Client: My target is an ArsR family transcriptional regulator from Betaproteobacteria: MIDILECLEKYGERLDSQIAEETGVPLAAVRERAAGLAATGALITCSVTRFANGDRVDAWLYRRSGYIPPAAPGRKAKPKTPQA

The starting binder is a nanobody: QVQLVESGGGLVQAGDSLRLSCAASGRTSITFIYAWFRQAPGKEREFVAAIEVKEIILYYADSVRGRFTISKDNAKNTVNLRMNSLKSEDTAIYYCAAIELRPRLSIMGPGEYDYWGQGTQVTVSS

How does it sit?

Consultant: Every structure and outcome here is a computed prediction, not a laboratory measurement. Numbering is sequential along each chain. Binder Leu58 and Tyr60 pair backbones with a target strand at Thr49 and Ser47. Binder Tyr59 and Met108 both rest on target Cys46 and Leu61, while CDR3 hydrogen-bonds to the target's loop residue Glu13.

Client: Take Ile57 to Thr and Ile107 to Val. Ile57 touches target Arg50; Ile107 touches target Leu61 and bonds through its backbone to Glu13. Is binding worse or better?

Consultant: Better, as predicted, so this mutant becomes the template for further replacements. Thr57 only grazes the strand, and Val107 keeps just the backbone bond. The pose shifts: binder Glu55 forms a salt bridge with target Arg50, and binder Ile56 pairs backbones with target Phe51. That longer pairing may explain the gain.

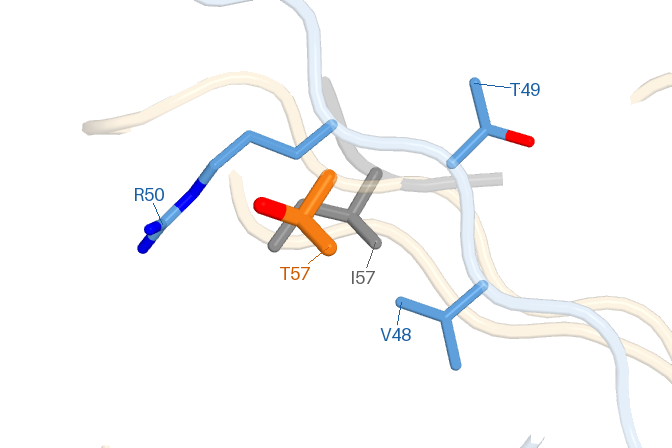
Ile57 to Thr beside target Val48, Thr49 and Arg50, with the old side chain gray, the new orange and the target blue. Here and below, any dashes link polar atoms that lie close in one sampled model; the discussion ignores those that don't recur across predictions.

Client: Thr57 grazes the strand, and Ser106 hydrogen-bonds to target Glu13 and Arg63. Which way does binding move with Thr57 to Glu and Ser106 to Asn?

Consultant: Downward, in the prediction. Glu57 touches target Arg50, and Asn106 bonds to Glu13's backbone. The pose shifts and loses the Glu55 bridge and Ile56 pairing, a plausible cause.

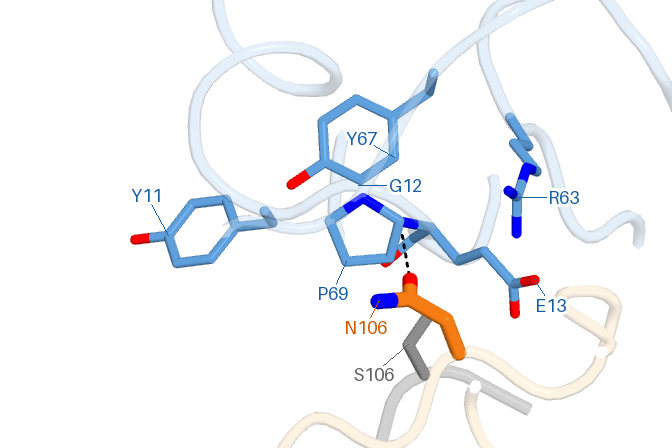
Ser106 to Asn near target Glu13 and Arg63.

Client: How would binding shift with Thr57 to Trp, beside the strand, and Val107 to Asn, where the backbone holds target Glu13?

Consultant: It is expected to weaken sharply. No reliable pose emerges, so contacts cannot explain why.

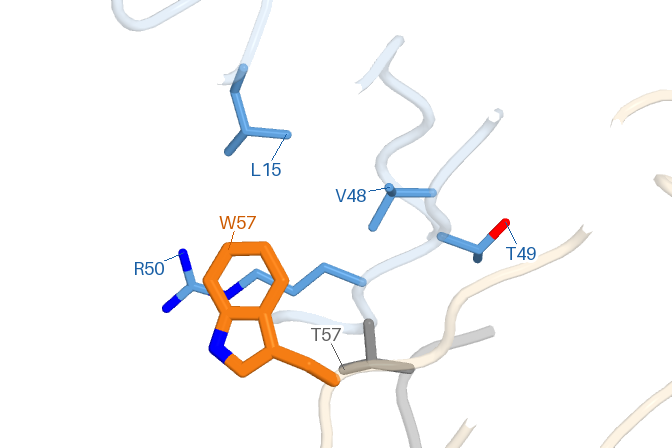
Thr57 to Trp near target Leu15, Val48 and Arg50.

Client: Glu55 bridges to target Arg50, while Ile56 and Leu58 pair with the strand. Would Glu55 to Tyr, Ile56 to Trp and Leu58 to Ala mature affinity?

Consultant: No, predicted affinity erodes badly, and the binder has no clear placement. Changing three residues may unsettle the pairing edge.

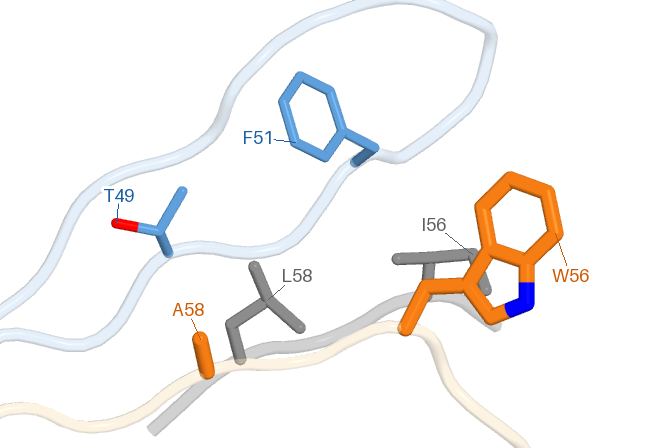
Leu58 to Ala and Ile56 to Trp beside target Thr49 and Phe51.

Client: Are Ile56 to Leu, Tyr59 to Arg and Tyr113 to Ile an improvement? Ile56 meets target Phe51, Tyr59 covers target Cys46, Val48 and Leu61, and Tyr113 has no lasting contact.

Consultant: No, a large predicted regression, without a trustworthy pose. Putting arginine's charge on a nonpolar patch is one suspect.

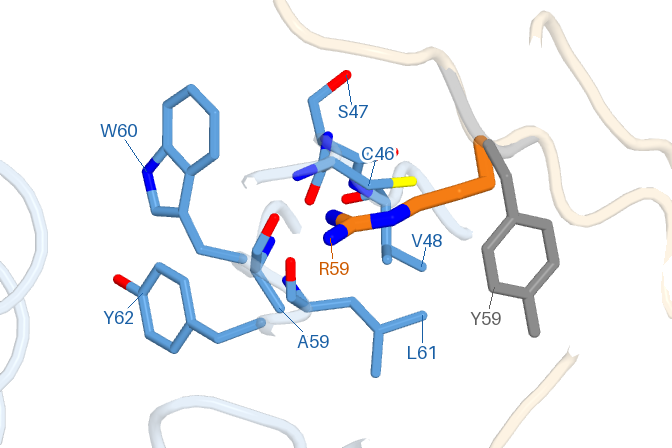
Tyr59 to Arg, overlaid on the template's pose, by target Cys46, Val48 and Leu61.

Client: Does Ser106 to Asn alone, replacing the serine bonded to target Glu13 and Arg63, make a stronger binder?

Consultant: No, it is predicted to bind about as well, and serine stays. Asn106 bonds to Glu13's backbone, and new polar contacts elsewhere, with target Arg50 and Arg75, may offset losing Arg63. This implicates Glu57 in the earlier double mutant.

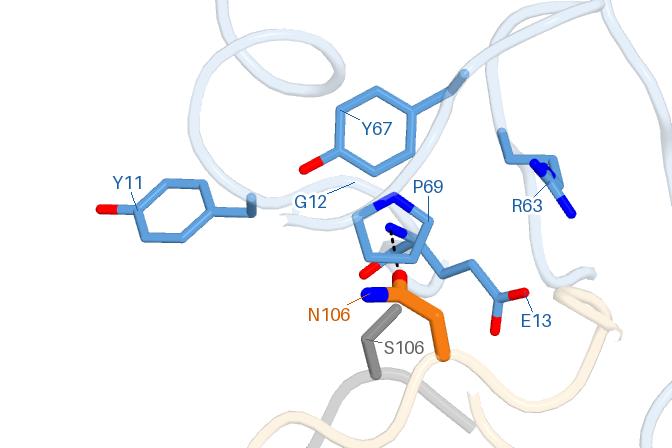
Ser106 to Asn among target Gly12, Glu13 and Arg63.

Client: Thr57 skims the strand, Gly111 brushes target Arg75, and Asp114 has no regular partner. Is binding worse or better with Thr57 to Asn, Gly111 to Ala and Asp114 to Asn?

Consultant: Worse, as modelled. Asn57 touches target Arg50, and the other two engage little or not at all. The likely cost is losing the Glu55 bridge and the backbone bonds from Ile56 to target Phe51 and Asp62 to target Thr45.

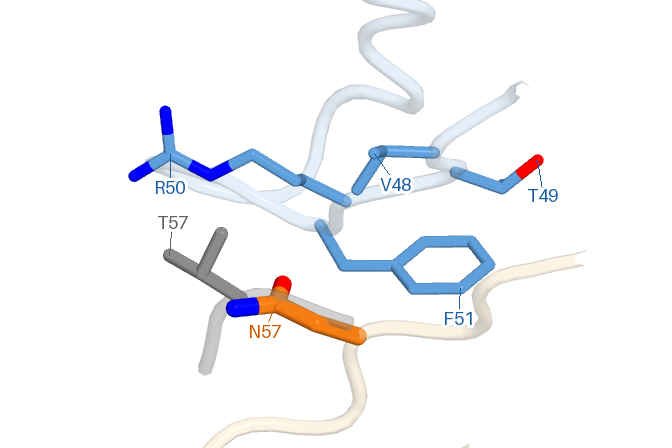
Thr57 to Asn beside target Arg50 and Phe51.

Client: Tyr59 covers target Cys46, Val48 and Leu61. In which direction does Tyr59 to Asn take binding?

Consultant: Steeply downward, the prediction says, leaving no dependable pose. A short polar amide presumably cannot replace the ring's broad nonpolar contact.

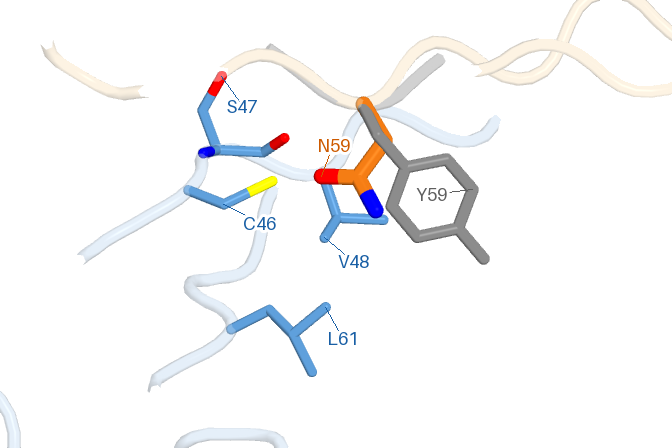
Tyr59 to Asn, overlaid on the template's pose, by target Cys46, Val48 and Leu61.

Client: Met108 nestles among target Glu13, Cys46, Leu61, Tyr62 and Arg63. How would binding shift with Met108 to Gln?

Consultant: It is expected to weaken, and the placement becomes uncertain. Glutamine has similar reach, which suggests that methionine's nonpolar character matters.

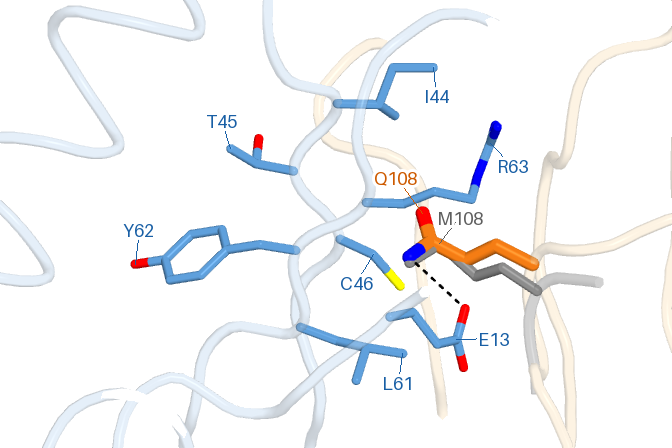
Met108 to Gln among target Cys46, Leu61 and Arg63.

Client: Would Leu58 to Tyr, Ser106 to Met and Gly109 to Ser mature affinity? Leu58 pairs with target Thr49; Ser106 bonds to target Glu13 and Arg63, which Gly109 only brushes.

Consultant: Yes, predicted affinity matures, and this becomes the template. Tyr58 keeps the pairing and reaches target Phe51. Met106 lies against target Gly12, Glu13 and Pro69, while Ser109 bonds to Glu13 through backbone and side chain. Binder Asp114 also bridges to target Arg75. Added packing and hydrogen bonding may both contribute.

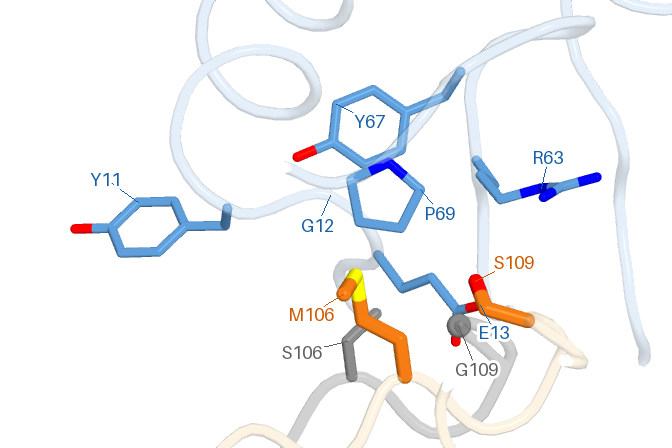
Ser106 to Met and Gly109 to Ser near target Gly12, Glu13 and Pro69.

Client: Ile56 pairs backbones with target Phe51. Is Ile56 to Leu an improvement?

Consultant: No, computed binding is neither better nor worse, so isoleucine stays. Leucine touches Phe51 and keeps the backbone bond, which either side chain apparently supports.

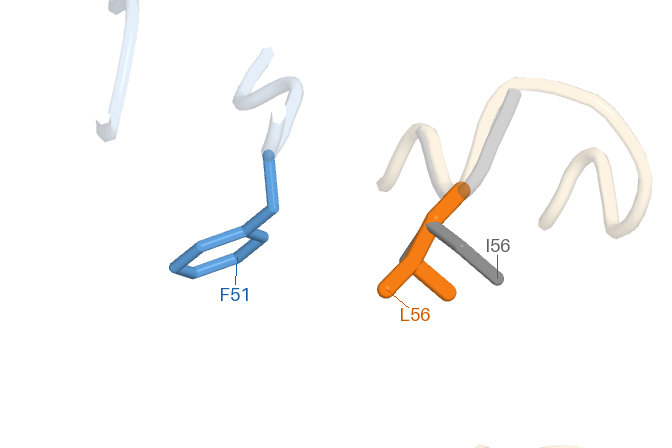
Ile56 to Leu beside target Phe51.

Client: Tyr58 meets target Thr49 and Phe51, and Tyr59 covers the nonpolar patch. Do Tyr58 to Phe and Tyr59 to Gln give a stronger binder?

Consultant: No, a much weaker one by prediction. Phe58 preserves its contacts, but Gln59 loses target Leu61. As with asparagine there, the missing ring probably accounts for it.

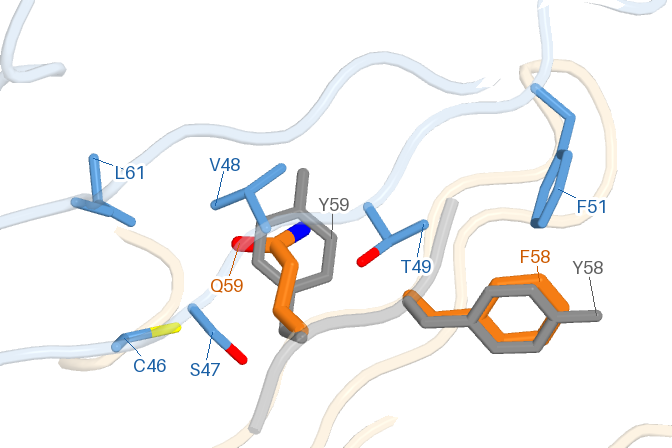
Tyr59 to Gln and Tyr58 to Phe near target Val48, Phe51 and Leu61.

Client: Is binding worse or better with Tyr58 to Leu, Arg104 to Gly and Met106 to Ser? Tyr58 touches target Phe51, Arg104 has no stable partner, and Met106 covers target Gly12, Glu13 and Pro69.

Consultant: Worse, as computed. Leu58 still reaches Phe51, but Ser106 loses Gly12, and binder Ser109 releases Glu13. A looser hold on that loop could be responsible.

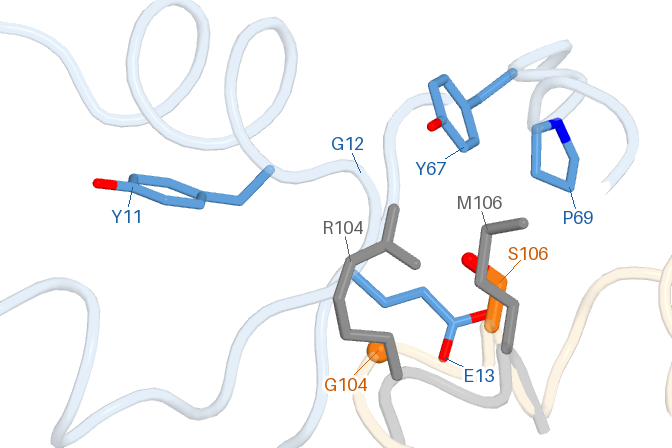
Met106 to Ser and Arg104 to Gly near target Gly12, Glu13 and Pro69.

Client: Arg102 sits against the like-charged target Arg75, and Met108 against target Cys46 and Leu61. Which way does binding go with Arg102 to Tyr and Met108 to Asp?

Consultant: Far downward in the prediction, with no credible pose. Burying aspartate's charge probably outweighs any relief from repulsion.

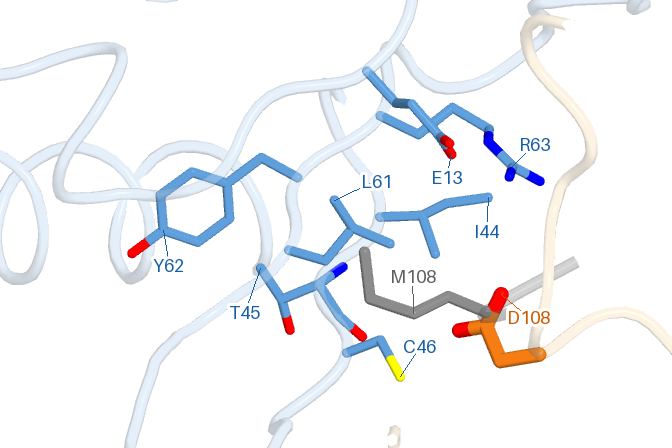
Met108 to Asp among target Glu13, Cys46 and Leu61.

Client: Tyr58 pairs with target Thr49 and leans on Phe51. How would Tyr58 to Ser shift binding?

Consultant: It is expected to weaken. Ser58 keeps the pairing but misses Phe51, and the binder's Ser109 bonds and Asp114 bridge disappear. A large side chain here may help steady the wider interface.

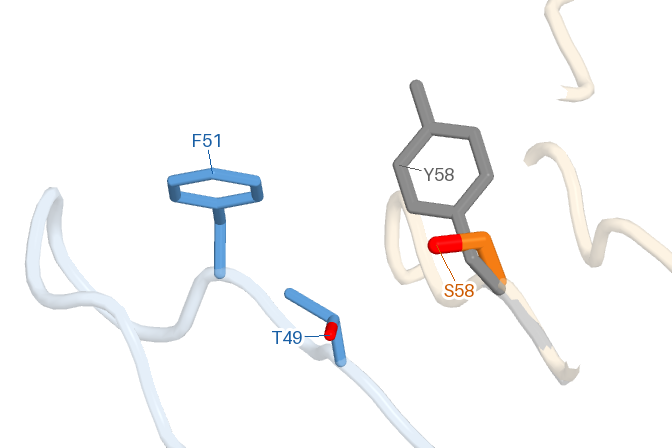
Tyr58 to Ser beside target Thr49 and Phe51.

Client: Tyr115 makes no consistent target contact. Would Tyr115 to Ser mature affinity?

Consultant: No, modelled affinity stays flat, and the template stands. Some contacts rearrange elsewhere, but serine is equally unengaged, probably explaining the tolerance.

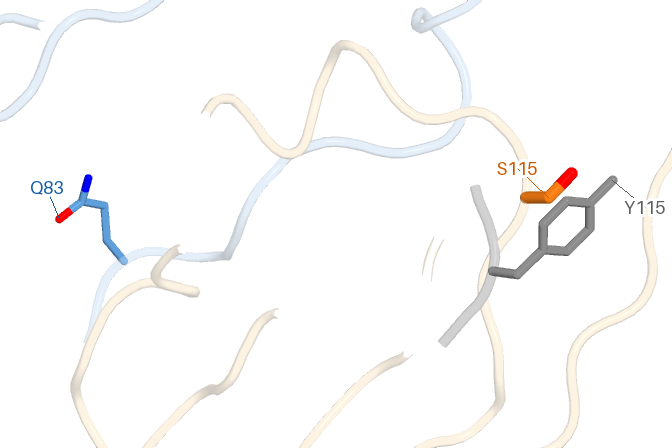
Tyr115 to Ser with target Gln83.

Client: Thr57 touches target Arg50; Val107 and Met108 hold target Glu13 by their backbones, with Met108 also on the nonpolar patch. Are Thr57 to Trp, Val107 to Arg and Met108 to Ile an improvement?

Consultant: No, a large predicted regression. Trp57 adds target Leu15 and Val48, and both backbone bonds survive, but Ile108 loses target Leu61 and Tyr62, and Ser109 releases Glu13. Branched isoleucine may fit poorly, though any of the three could contribute.

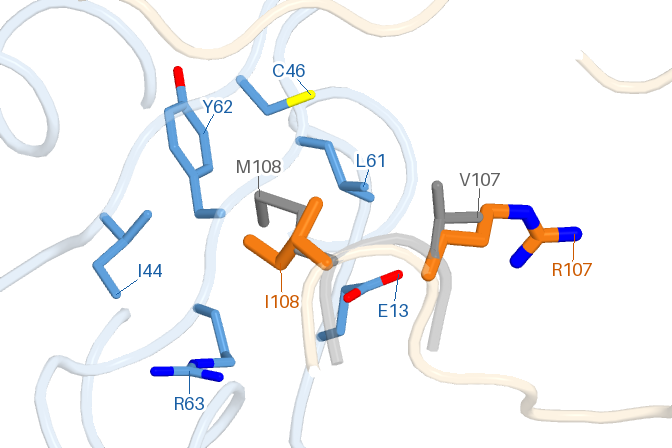
Met108 to Ile and Val107 to Arg near target Glu13, Cys46 and Leu61.

Client: In this template, Glu55 only grazes target Arg50. Does Glu55 to Pro make a stronger binder?

Consultant: Yes, stronger by prediction, and it is kept. Pro55 rests against target Arg50 and Ala52. Binder Glu52 gains a salt bridge to Arg50, Thr57 hydrogen-bonds to it, and Ile56 settles on target Phe51. Proline's restricted backbone may hold CDR2 in a suitable shape.

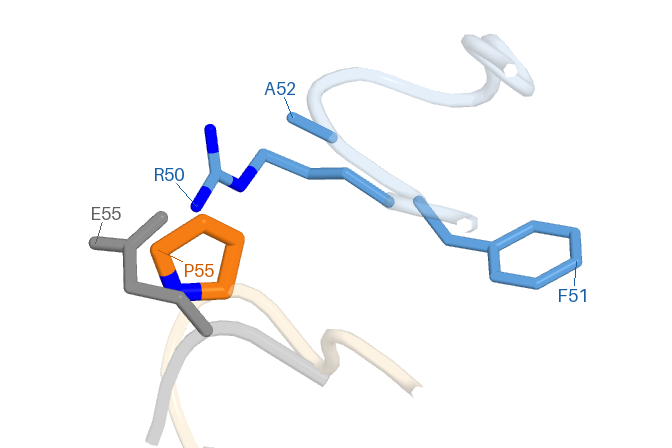
Glu55 to Pro beside target Arg50, Phe51 and Ala52.

Client: Which design is best overall?

Consultant: That mutant, carrying Pro55, Thr57, Tyr58, Met106, Val107 and Ser109. It is predicted to bind far better than the start, with moderate confidence in its interface. Its sequence is: QVQLVESGGGLVQAGDSLRLSCAASGRTSITFIYAWFRQAPGKEREFVAAIEVKPITYYYADSVRGRFTISKDNAKNTVNLRMNSLKSEDTAIYYCAAIELRPRLMVMSPGEYDYWGQGTQVTVSS

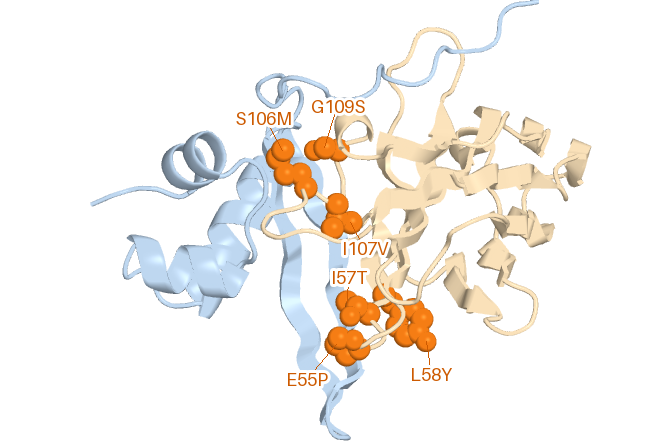
The final complex, with the target pale blue, the binder pale orange and side chains changed from the start as orange spheres.

Client: What does this target want from a binder?

Consultant: The predictions favor extended backbone pairing, from binder positions 56, 58, 60 and 62 to target Phe51, Thr49, Ser47 and Thr45. Beside it, they favor an aromatic ring at 59 and flexible, nonpolar methionine at 108, covering target Cys46 and Leu61. Around target Arg50 and Phe51, they prefer proline at 55, isoleucine or leucine at 56, compact threonine at 57 and tyrosine at 58. Target Glu13 is best held by CDR3 backbone bonds, Ser109's hydroxyl and Met106's packing, although the gains at 57, 106, 107 and 109 come only in combinations.

They argue against polar or charged replacements at 59 and 108, shrinking 58 to serine, and changes that shorten the strand pairing or pull Ser109 from target Glu13.